Single-residue replacements in a minibinder against an SMP-30/Gluconolactonase/LRE-like protein

The target is an SMP-30/Gluconolactonase/LRE-like region domain-containing protein from Aspergillaceae.

Target sequence: MWNHITKKIIIADFKQGILELDPISRELQTIVSRYQGERLEGPNDLVISTDGVIYFTDQEMTGLRDPTARVFRLYPDGCLQLIISNGPSPNGLVLSRDEKALFVAMTRDNAVWYVPLLSDGSVQRIGRFSGYYGIGGPDGMAQDAEGNVLVAHSTLGTVFVHATNGELVMKIKSPRGVHTTNLTWGGPLMNVLYIVESETATILKVDWHCDGWLMNLEKE

Starting minibinder, 85 residues: SRLRIEELPLAGVKIDRQTFFFRSVSPDEVEDFVAVLSGDEVYIFNLDNPDEPAAVMDVDELLDLLADAVAAGYGLAATVKINRR

Here is the predicted structure of the unmutated complex.
């Protein structure tokens, strides 16, 4: 993912941690591999705020029996903070459009957690934004320009679409396999939704009624 | 409720590891790509012509491609997810 503040490409690598690629020097360096002396357990996904703050999930094989996985916040100056330490398989994440909250897919809770971020940087009472059932759980997430939160469910072949208040307003059902794992925006106007369906190695393409919301594009 | 879903099968690959999207943006055109990491290889598909890979490369070559794209002022829309082992 591109960090427009640091002018580096940010990579979540499960084995090595959070990496940084300089597109000019071509230097690849590890910027996070440990927290308080212990290795990261497996970075999964990340989002970058308009101010260059990196939020990332450190997913391991955690679930409701041992919900000890983590979500971190990394500032451009290198300050690393633990913001969630009780995660049952944290996976995809998105920031709210005003960046005052974080949505985290907790795959093994079968829910998306709503994480309020106060102006002093403190994390407030976490609640469930949305809930699901099934063997798998929420995986990748995206947000559109109207504030709808799109949630790929990894075993239901469905992308669930929620309004800003959490109300389910749409389901996108895969016409092929049932492993809908991720999604992003594309097309010349950024109004095309691409969904990864990994069971049959298929990209599902959907023309969307509004533009997608990409975190790094807000403040041009 | 009447969404049109177009299916773009990616020939010759399994998605058992991470995928990510990137785009080539120029004044006159935009092309969307998906990179599929499968084993030690990276398969690049142009989403306008997904019937065969546009390129096959290793990870070091992929990093060079991404760096070239950014250095040339092209846009990079990426969602990066690393699958567990």
């Amino acid at each position: 993912m591109w960090n427009h503040i640091t002018k580096k490409i940010i990579i979540a690598d499960f084995k090595q941690g959070i990496l940084e690629l300089d597109p000019i020097s071509r230097e690849l360096q590890t910027i996070v591999s440990r927290y308080q002396g212990e290795r990261l357990e497996g970075p999964n996904d990340l989002v970058i705020s308009t101010d260059g703050v990196i939020y990332f999930t450190d997913q391991e094989m955690t679930g409701l029996r041992d919900p000890t996985a983590r979500v971190f916040r990394l500032y451009p100056d290198g300050c690393l903070q633990l913001i969630i330490s009780n995660g049952p398989s944290p996976n995809g994440l998105v920031l709210s459009r005003d960046e005052k909250a974080l949505f985290v897919a907790m795959t093994r809770d079968n829910a998306v957690w709503y994480v309020p971020l106060l102006s002093d940087g403190s994390v407030q009472r976490i609640g469930r934004f949305s809930g699901y059932y099934g063997i798998g759980g929420p995986d990748g997430m995206a947000q559109d320009a109207e504030g709808n939160v799109l949630v790929a469910h990894s075993t239901l072949g469905t992308v669930f679409v929620h309004a800003t208040n959490g109300e389910l307003v749409m389901k996108i059902k895969s016409p092929r396999g049932v492993h809908t794992t991720n999604l992003t925006w594309g097309g010349p106007l950024m109004n095309v939704l691409y969904i990864v369906e990994s069971e049959t190695a298929t990209i599902l393409k959907v023309d969307w009624h509004c533009d997608g919301w990409l975190m790094n594009l807000e403040k041009e | 409720s009447r969404l049109r879903i177009e299916e773009l099968p990616l020939a010759g690959v399994k998605i058992d590891r991470q995928t990510f999207f990137f785009r080539s943006v120029s004044p006159d055109e935009v092309e969307d790509f998906v990179a599929v990491l499968s084993g030690d290889e990276v398969y690049i598909f142009n989403l306008d012509n997904p019937d065969e890979p546009a390129a096959v490369m290793d990870v070091d070559e992929l990093l060079d491609l991404l760096a070239d794209a950014v250095a040339a002022g092209y846009g990079l829309a990426a969602t990066v997810k690393i699958n567990r082992r």

All structures here, and all judgements of whether a replacement strengthens, weakens or maintains binding, are computed rather than measured.

Step 1 makes the replacement L63E in the binder's helix, and the design scores about level with the start, which remains the current lead. Leucine rests against target L21; glutamate keeps that contact and also reaches target L28. Its methylene groups may stand in for part of the leucine, with no net advantage.

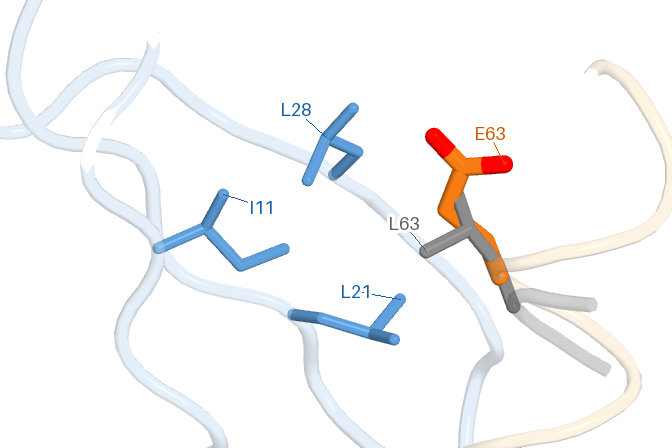
L63E beside target I11, L21 and L28, with the old side chain in gray, the new one in orange and target residues in blue. Dashes in these pictures mark polar contacts in a single prediction; only those that persist from model to model count as bonds in the text.

Step 2 introduces A78S in a binder loop. The modelled interface improves, and this design becomes the current lead. Alanine and serine both only graze target M1. Serine adds a hydroxyl that could influence the loop's conformation, but the contacts do not explain the gain.

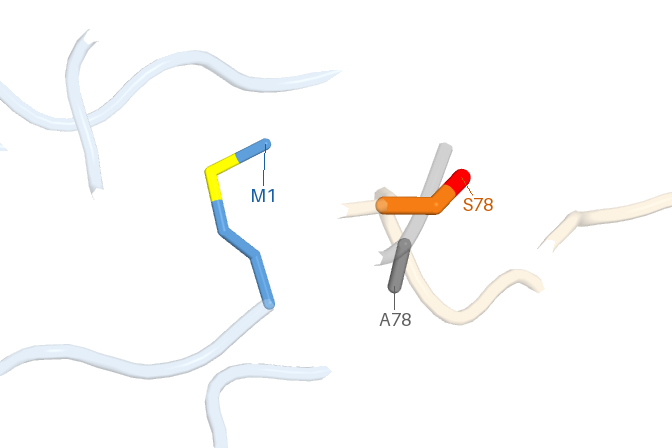
A78S beside target M1.

In step 3, L66F in the helix scores below the current lead and is dropped. The larger ring makes no more of its marginal contact with target I9 than leucine does, while binder K81 loses its packing against target D45. The extra bulk may disturb neighboring parts of the binder without burying more of the target.

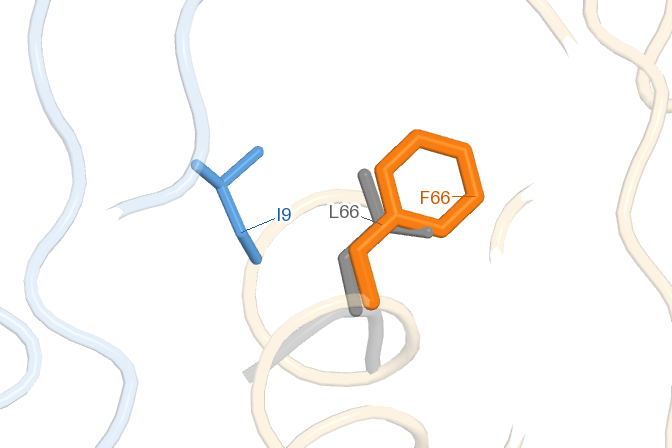
L66F beside target I9.

With N83H in step 4, near the binder's C terminus, the modelled interface deteriorates sharply, so asparagine stays. Both side chains lie against target F14, leaving the size of the loss unexplained. The bulkier imidazole ring may suit this position less well than a compact amide.

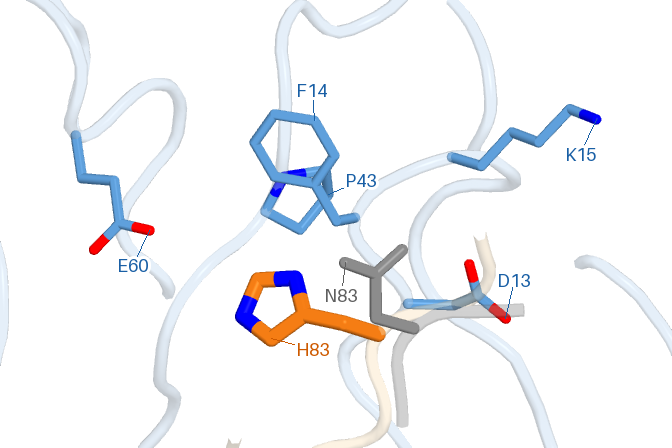
N83H among target D13, F14, K15, P43 and E60.

Step 5 places R85L at the end of the binder chain; it scores below the current lead and is discarded. Arginine brushes target K15, whereas leucine has no consistent partner. So faint a contact explains little, though an exposed terminus plausibly suits a charged side chain better than a hydrophobic one.

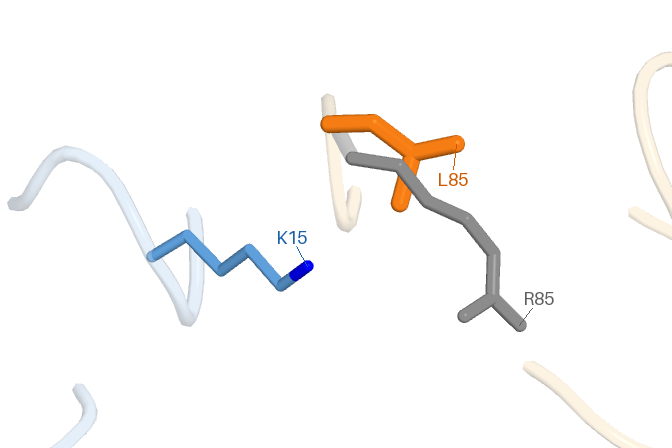
R85L beside target K15.

Step 6, the loop replacement G75R, improves the modelled interface and is carried forward with A78S. Glycine has no stable contact, while arginine just reaches target L217 and E218. Nearby, binder L76 now meets target M1, and binder A77 gains a backbone hydrogen bond to target T184. The benefit may come from a better-seated loop as much as from the arginine's own contacts.

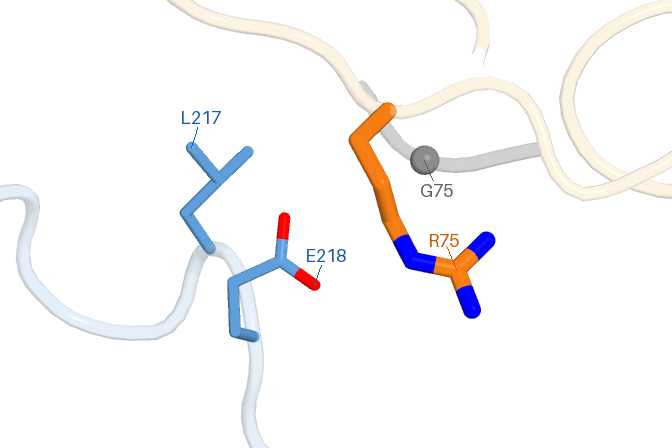
G75R beside target L217 and E218.

In step 7, E6R in the binder's first strand leaves the modelled interface about as it was and is not kept. Either residue pairs with the backbone of target K205 and packs against that residue. Arginine adds a salt bridge to target D207 but brings its positive charge close to K205, so attraction and repulsion may cancel.

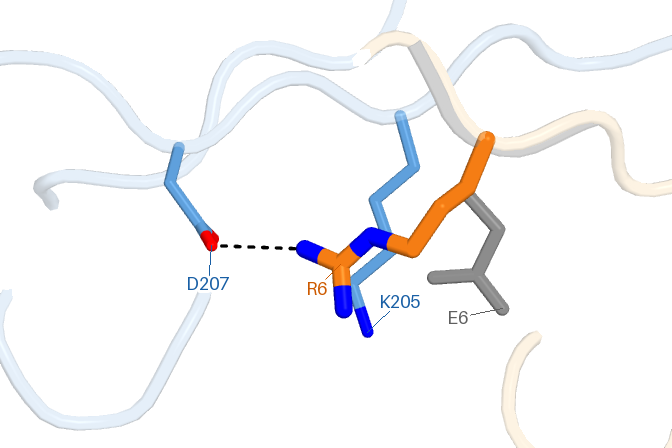
E6R beside target K205 and D207.

Step 8 tests V25I in the second strand, which scores on a par with the current lead and is set aside. Neither valine nor isoleucine engages the target consistently, so the added carbon probably has little to act on. Binder R75 packs more fully against target E218, without evident benefit.

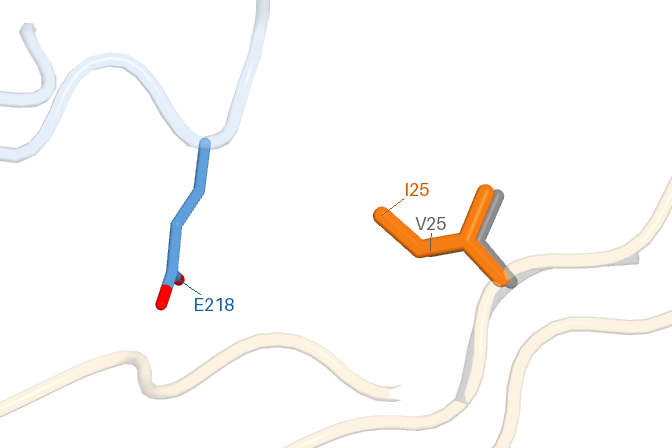
V25I, shown with target E218.

Step 9 makes I82N in the C-terminal loop, and the design scores far below the current lead, which is retained. Isoleucine packs against target I11 and D13 while its backbone hydrogen-bonds to the backbones of target A12 and F14. Asparagine holds none of these contacts. Binder D64 also loses its bonds to target R26, and binder L76 leaves target M1. The branched hydrophobic side chain probably anchors this segment so that its backbone can pair with the target.

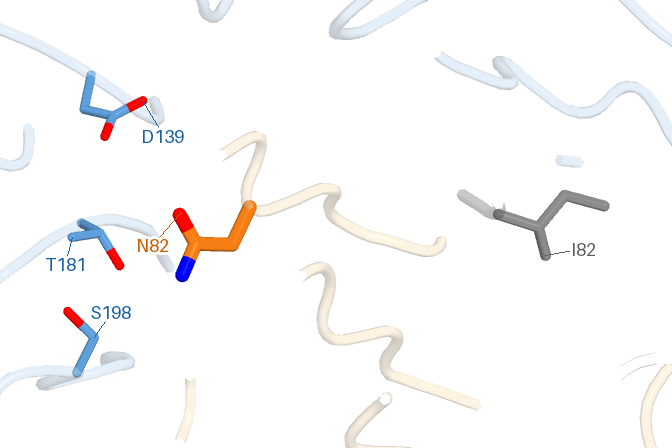
I82N with the old binder superposed on the new pose, shown with target D139, T181 and S198.

P9E, in the first strand, makes little difference in step 10, and proline stays. Proline's packing against target R176 gives way to a salt bridge with the same residue, and binder L10 gains contact with target A201. The two ways of engaging this arginine appear roughly equivalent.

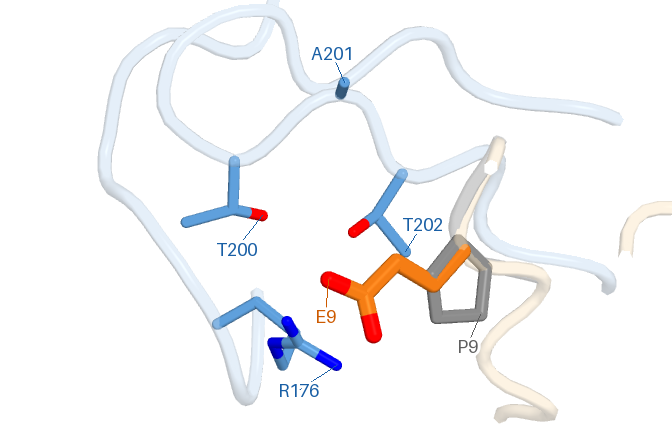
P9E near target R176, T200, A201 and T202.

In step 11, the modelled interface deteriorates with L8E in the same strand, and the replacement is dropped. Leucine lies across target I203 and K205. Glutamate keeps the backbone pairing and packing with I203 but loses K205, forming no salt bridge despite its opposite charge. Binder F21 also loses I203, and binder E6 comes near the like-charged target D207. This patch appears to prefer a nonpolar partner.

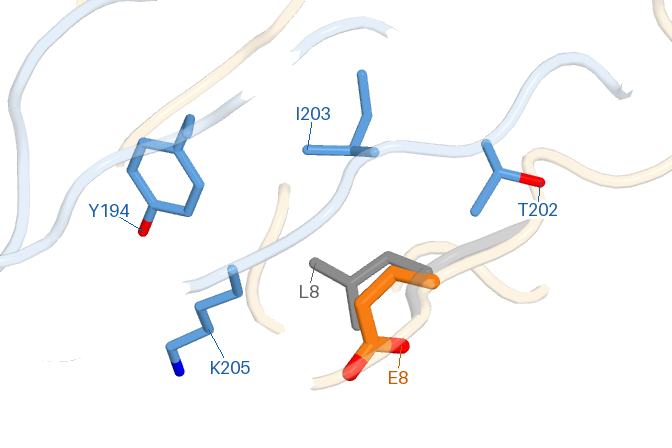
L8E among target Y194, T202, I203 and K205.

Step 12 introduces A77L in the loop after the helix. It scores above the current lead and joins G75R and A78S. The backbone hydrogen bond to target T184 persists, and the longer side chain now reaches target M190. Binder R75 gains a salt bridge to target E218, although binder D32 stops packing against target G186. Hydrophobic contact between leucine and methionine is a likely source of the gain, perhaps helped by the new charge pair.

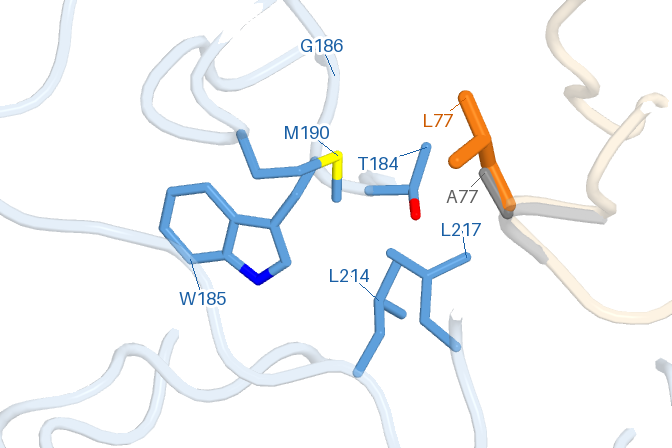
A77L among target T184, W185, G186, M190, L214 and L217.

Step 13 repeats E6R on the updated lead, with an essentially unchanged result, so glutamate remains. Here glutamate has a salt bridge to target K205. Arginine exchanges it for one to target D207 and sits near the positive charge of K205. The backbone pairing survives and may matter more than the sign of the charge.

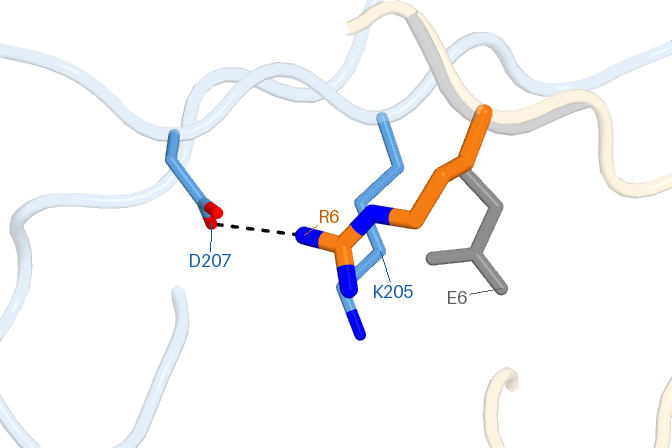
E6R with target K205 and D207.

In step 14, the loop replacement K81Y scores about the same as the current lead and is not adopted. Lysine packs and forms a salt bridge with target D45; tyrosine instead lies against target A12, F14 and N44. Binder R17 gains a salt bridge to target D139 and binder R84 a backbone hydrogen bond to target K15, while binder L76 loses target I9. These gains and losses seem to balance.

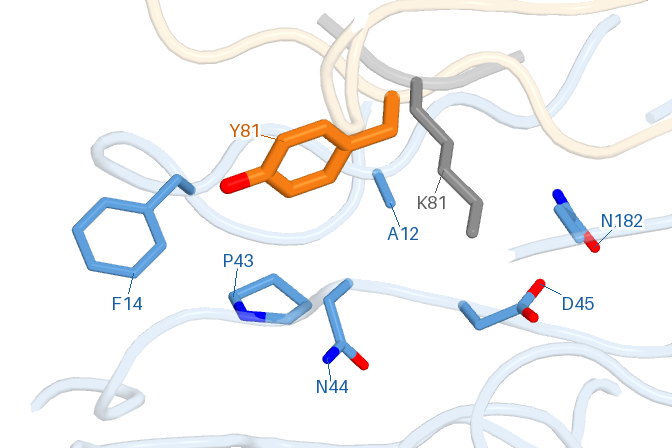
K81Y among target A12, F14, P43, N44, D45 and N182.

Step 15 tries K81R at the same position; the modelled interface holds steady, and lysine is kept. Arginine preserves the packing and salt bridge with target D45 and adds a hydrogen bond to the backbone of target N44. Binder L77 also reaches target L214. The extra hydrogen bond may do little more than replace one made to water.

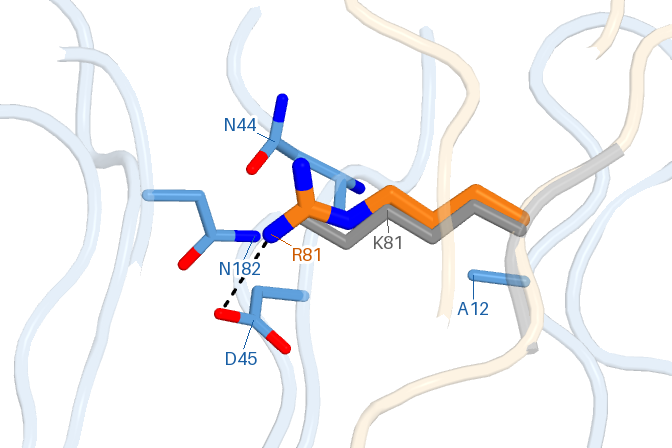
K81R near target A12, N44, D45 and N182.

Step 16, L47V in another binder loop, scores level with the current lead and is left out. Leucine touches both target Y194 and I203, but the shorter valine reaches only Y194. A new salt bridge between binder D48 and target K205 may offset the lost packing.

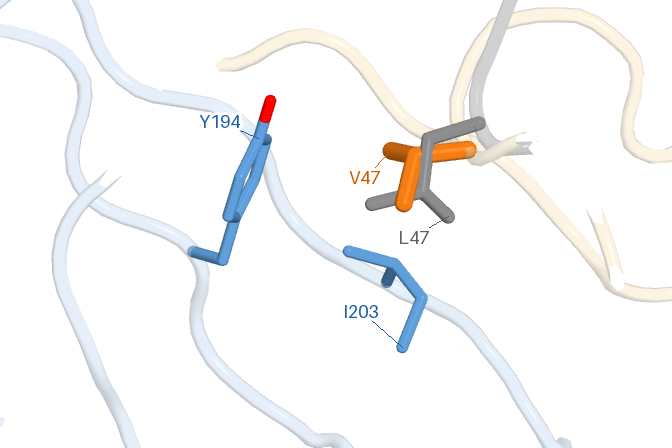
L47V beside target Y194 and I203.

With L77R in step 17, the modelled interface deteriorates, and leucine is retained. Arginine keeps the backbone hydrogen bond to target T184 and the contact with target M190, and adds target L214. Binder D32 regains target G186, but binder R75 loses target L217. Placing a charge among hydrophobic side chains, two residues from another arginine, probably costs more than the added contacts return.

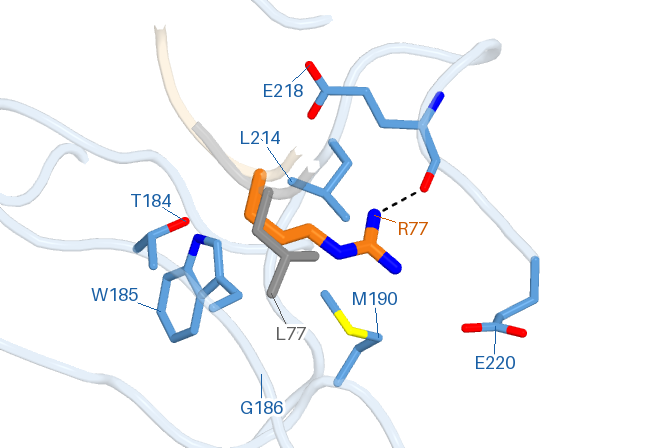
L77R among target T184, W185, G186, M190, L214, E218 and E220.

Step 18 makes D64E in the helix, with no appreciable change, and the current lead stands. Aspartate only skims target R26, whereas the longer glutamate forms a salt bridge with it. Binder D68 already pairs with that arginine, which may explain why a second acidic partner adds little.

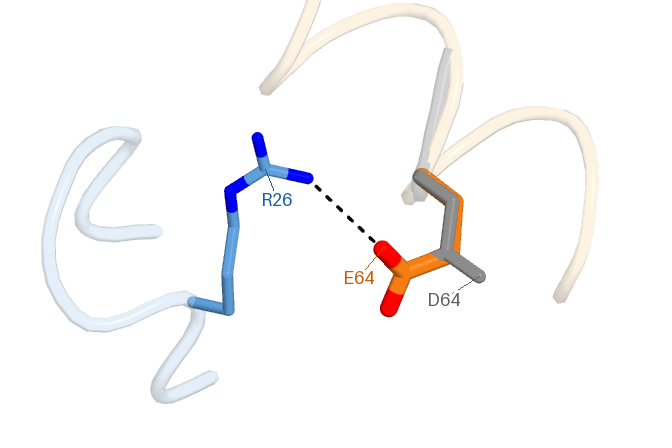
D64E beside target R26.

The best design overall carries G75R, A77L and A78S. It scores far above the start, and its interface is predicted with confidence.

Final sequence: SRLRIEELPLAGVKIDRQTFFFRSVSPDEVEDFVAVLSGDEVYIFNLDNPDEPAAVMDVDELLDLLADAVAAGYRLLSTVKINRR

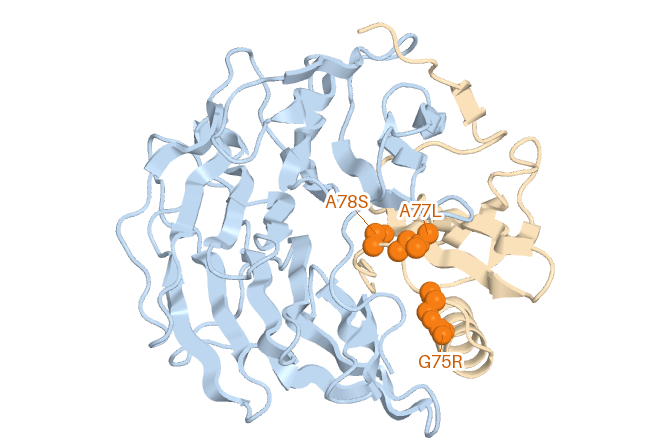
The final complex, with the target in pale blue, the binder in pale orange and the side chains changed by G75R, A77L and A78S as orange spheres.

The predictions favor a binder that pairs its backbone with the target in two places and supports each with hydrophobic side chains. In one, binder E6, L8 and L10 run along target K205, I203 and A201, with leucine preferred to glutamate at position 8. Binder F21, V34 and L47 cover the adjoining surface around target Y194 and I203. In the other, binder V80 and I82 pair with the stretch from target A12 to F14 and rest on target I11. There, isoleucine is strongly preferred to asparagine at binder position 82, and asparagine to histidine at 83.

In the preceding part of that binder loop, the models favor arginine at 75 facing target E218 and E220, leucine at 77 against target M190, and, for reasons the contacts leave unclear, serine at 78. The binder's helix adds V70 against target W2, I9 and P23, and D68 against target R26, though neither is varied here.

Binder positions 6, 9, 25, 47, 63, 64 and 81 tolerate the replacements tried, and new salt bridges at 6, 9 or 64 bring no predicted gain. The predictions disfavor polar or charged side chains at the hydrophobic positions 8, 77 and 82, the ring-bearing replacements at 66 and 83, and leucine in place of the terminal arginine.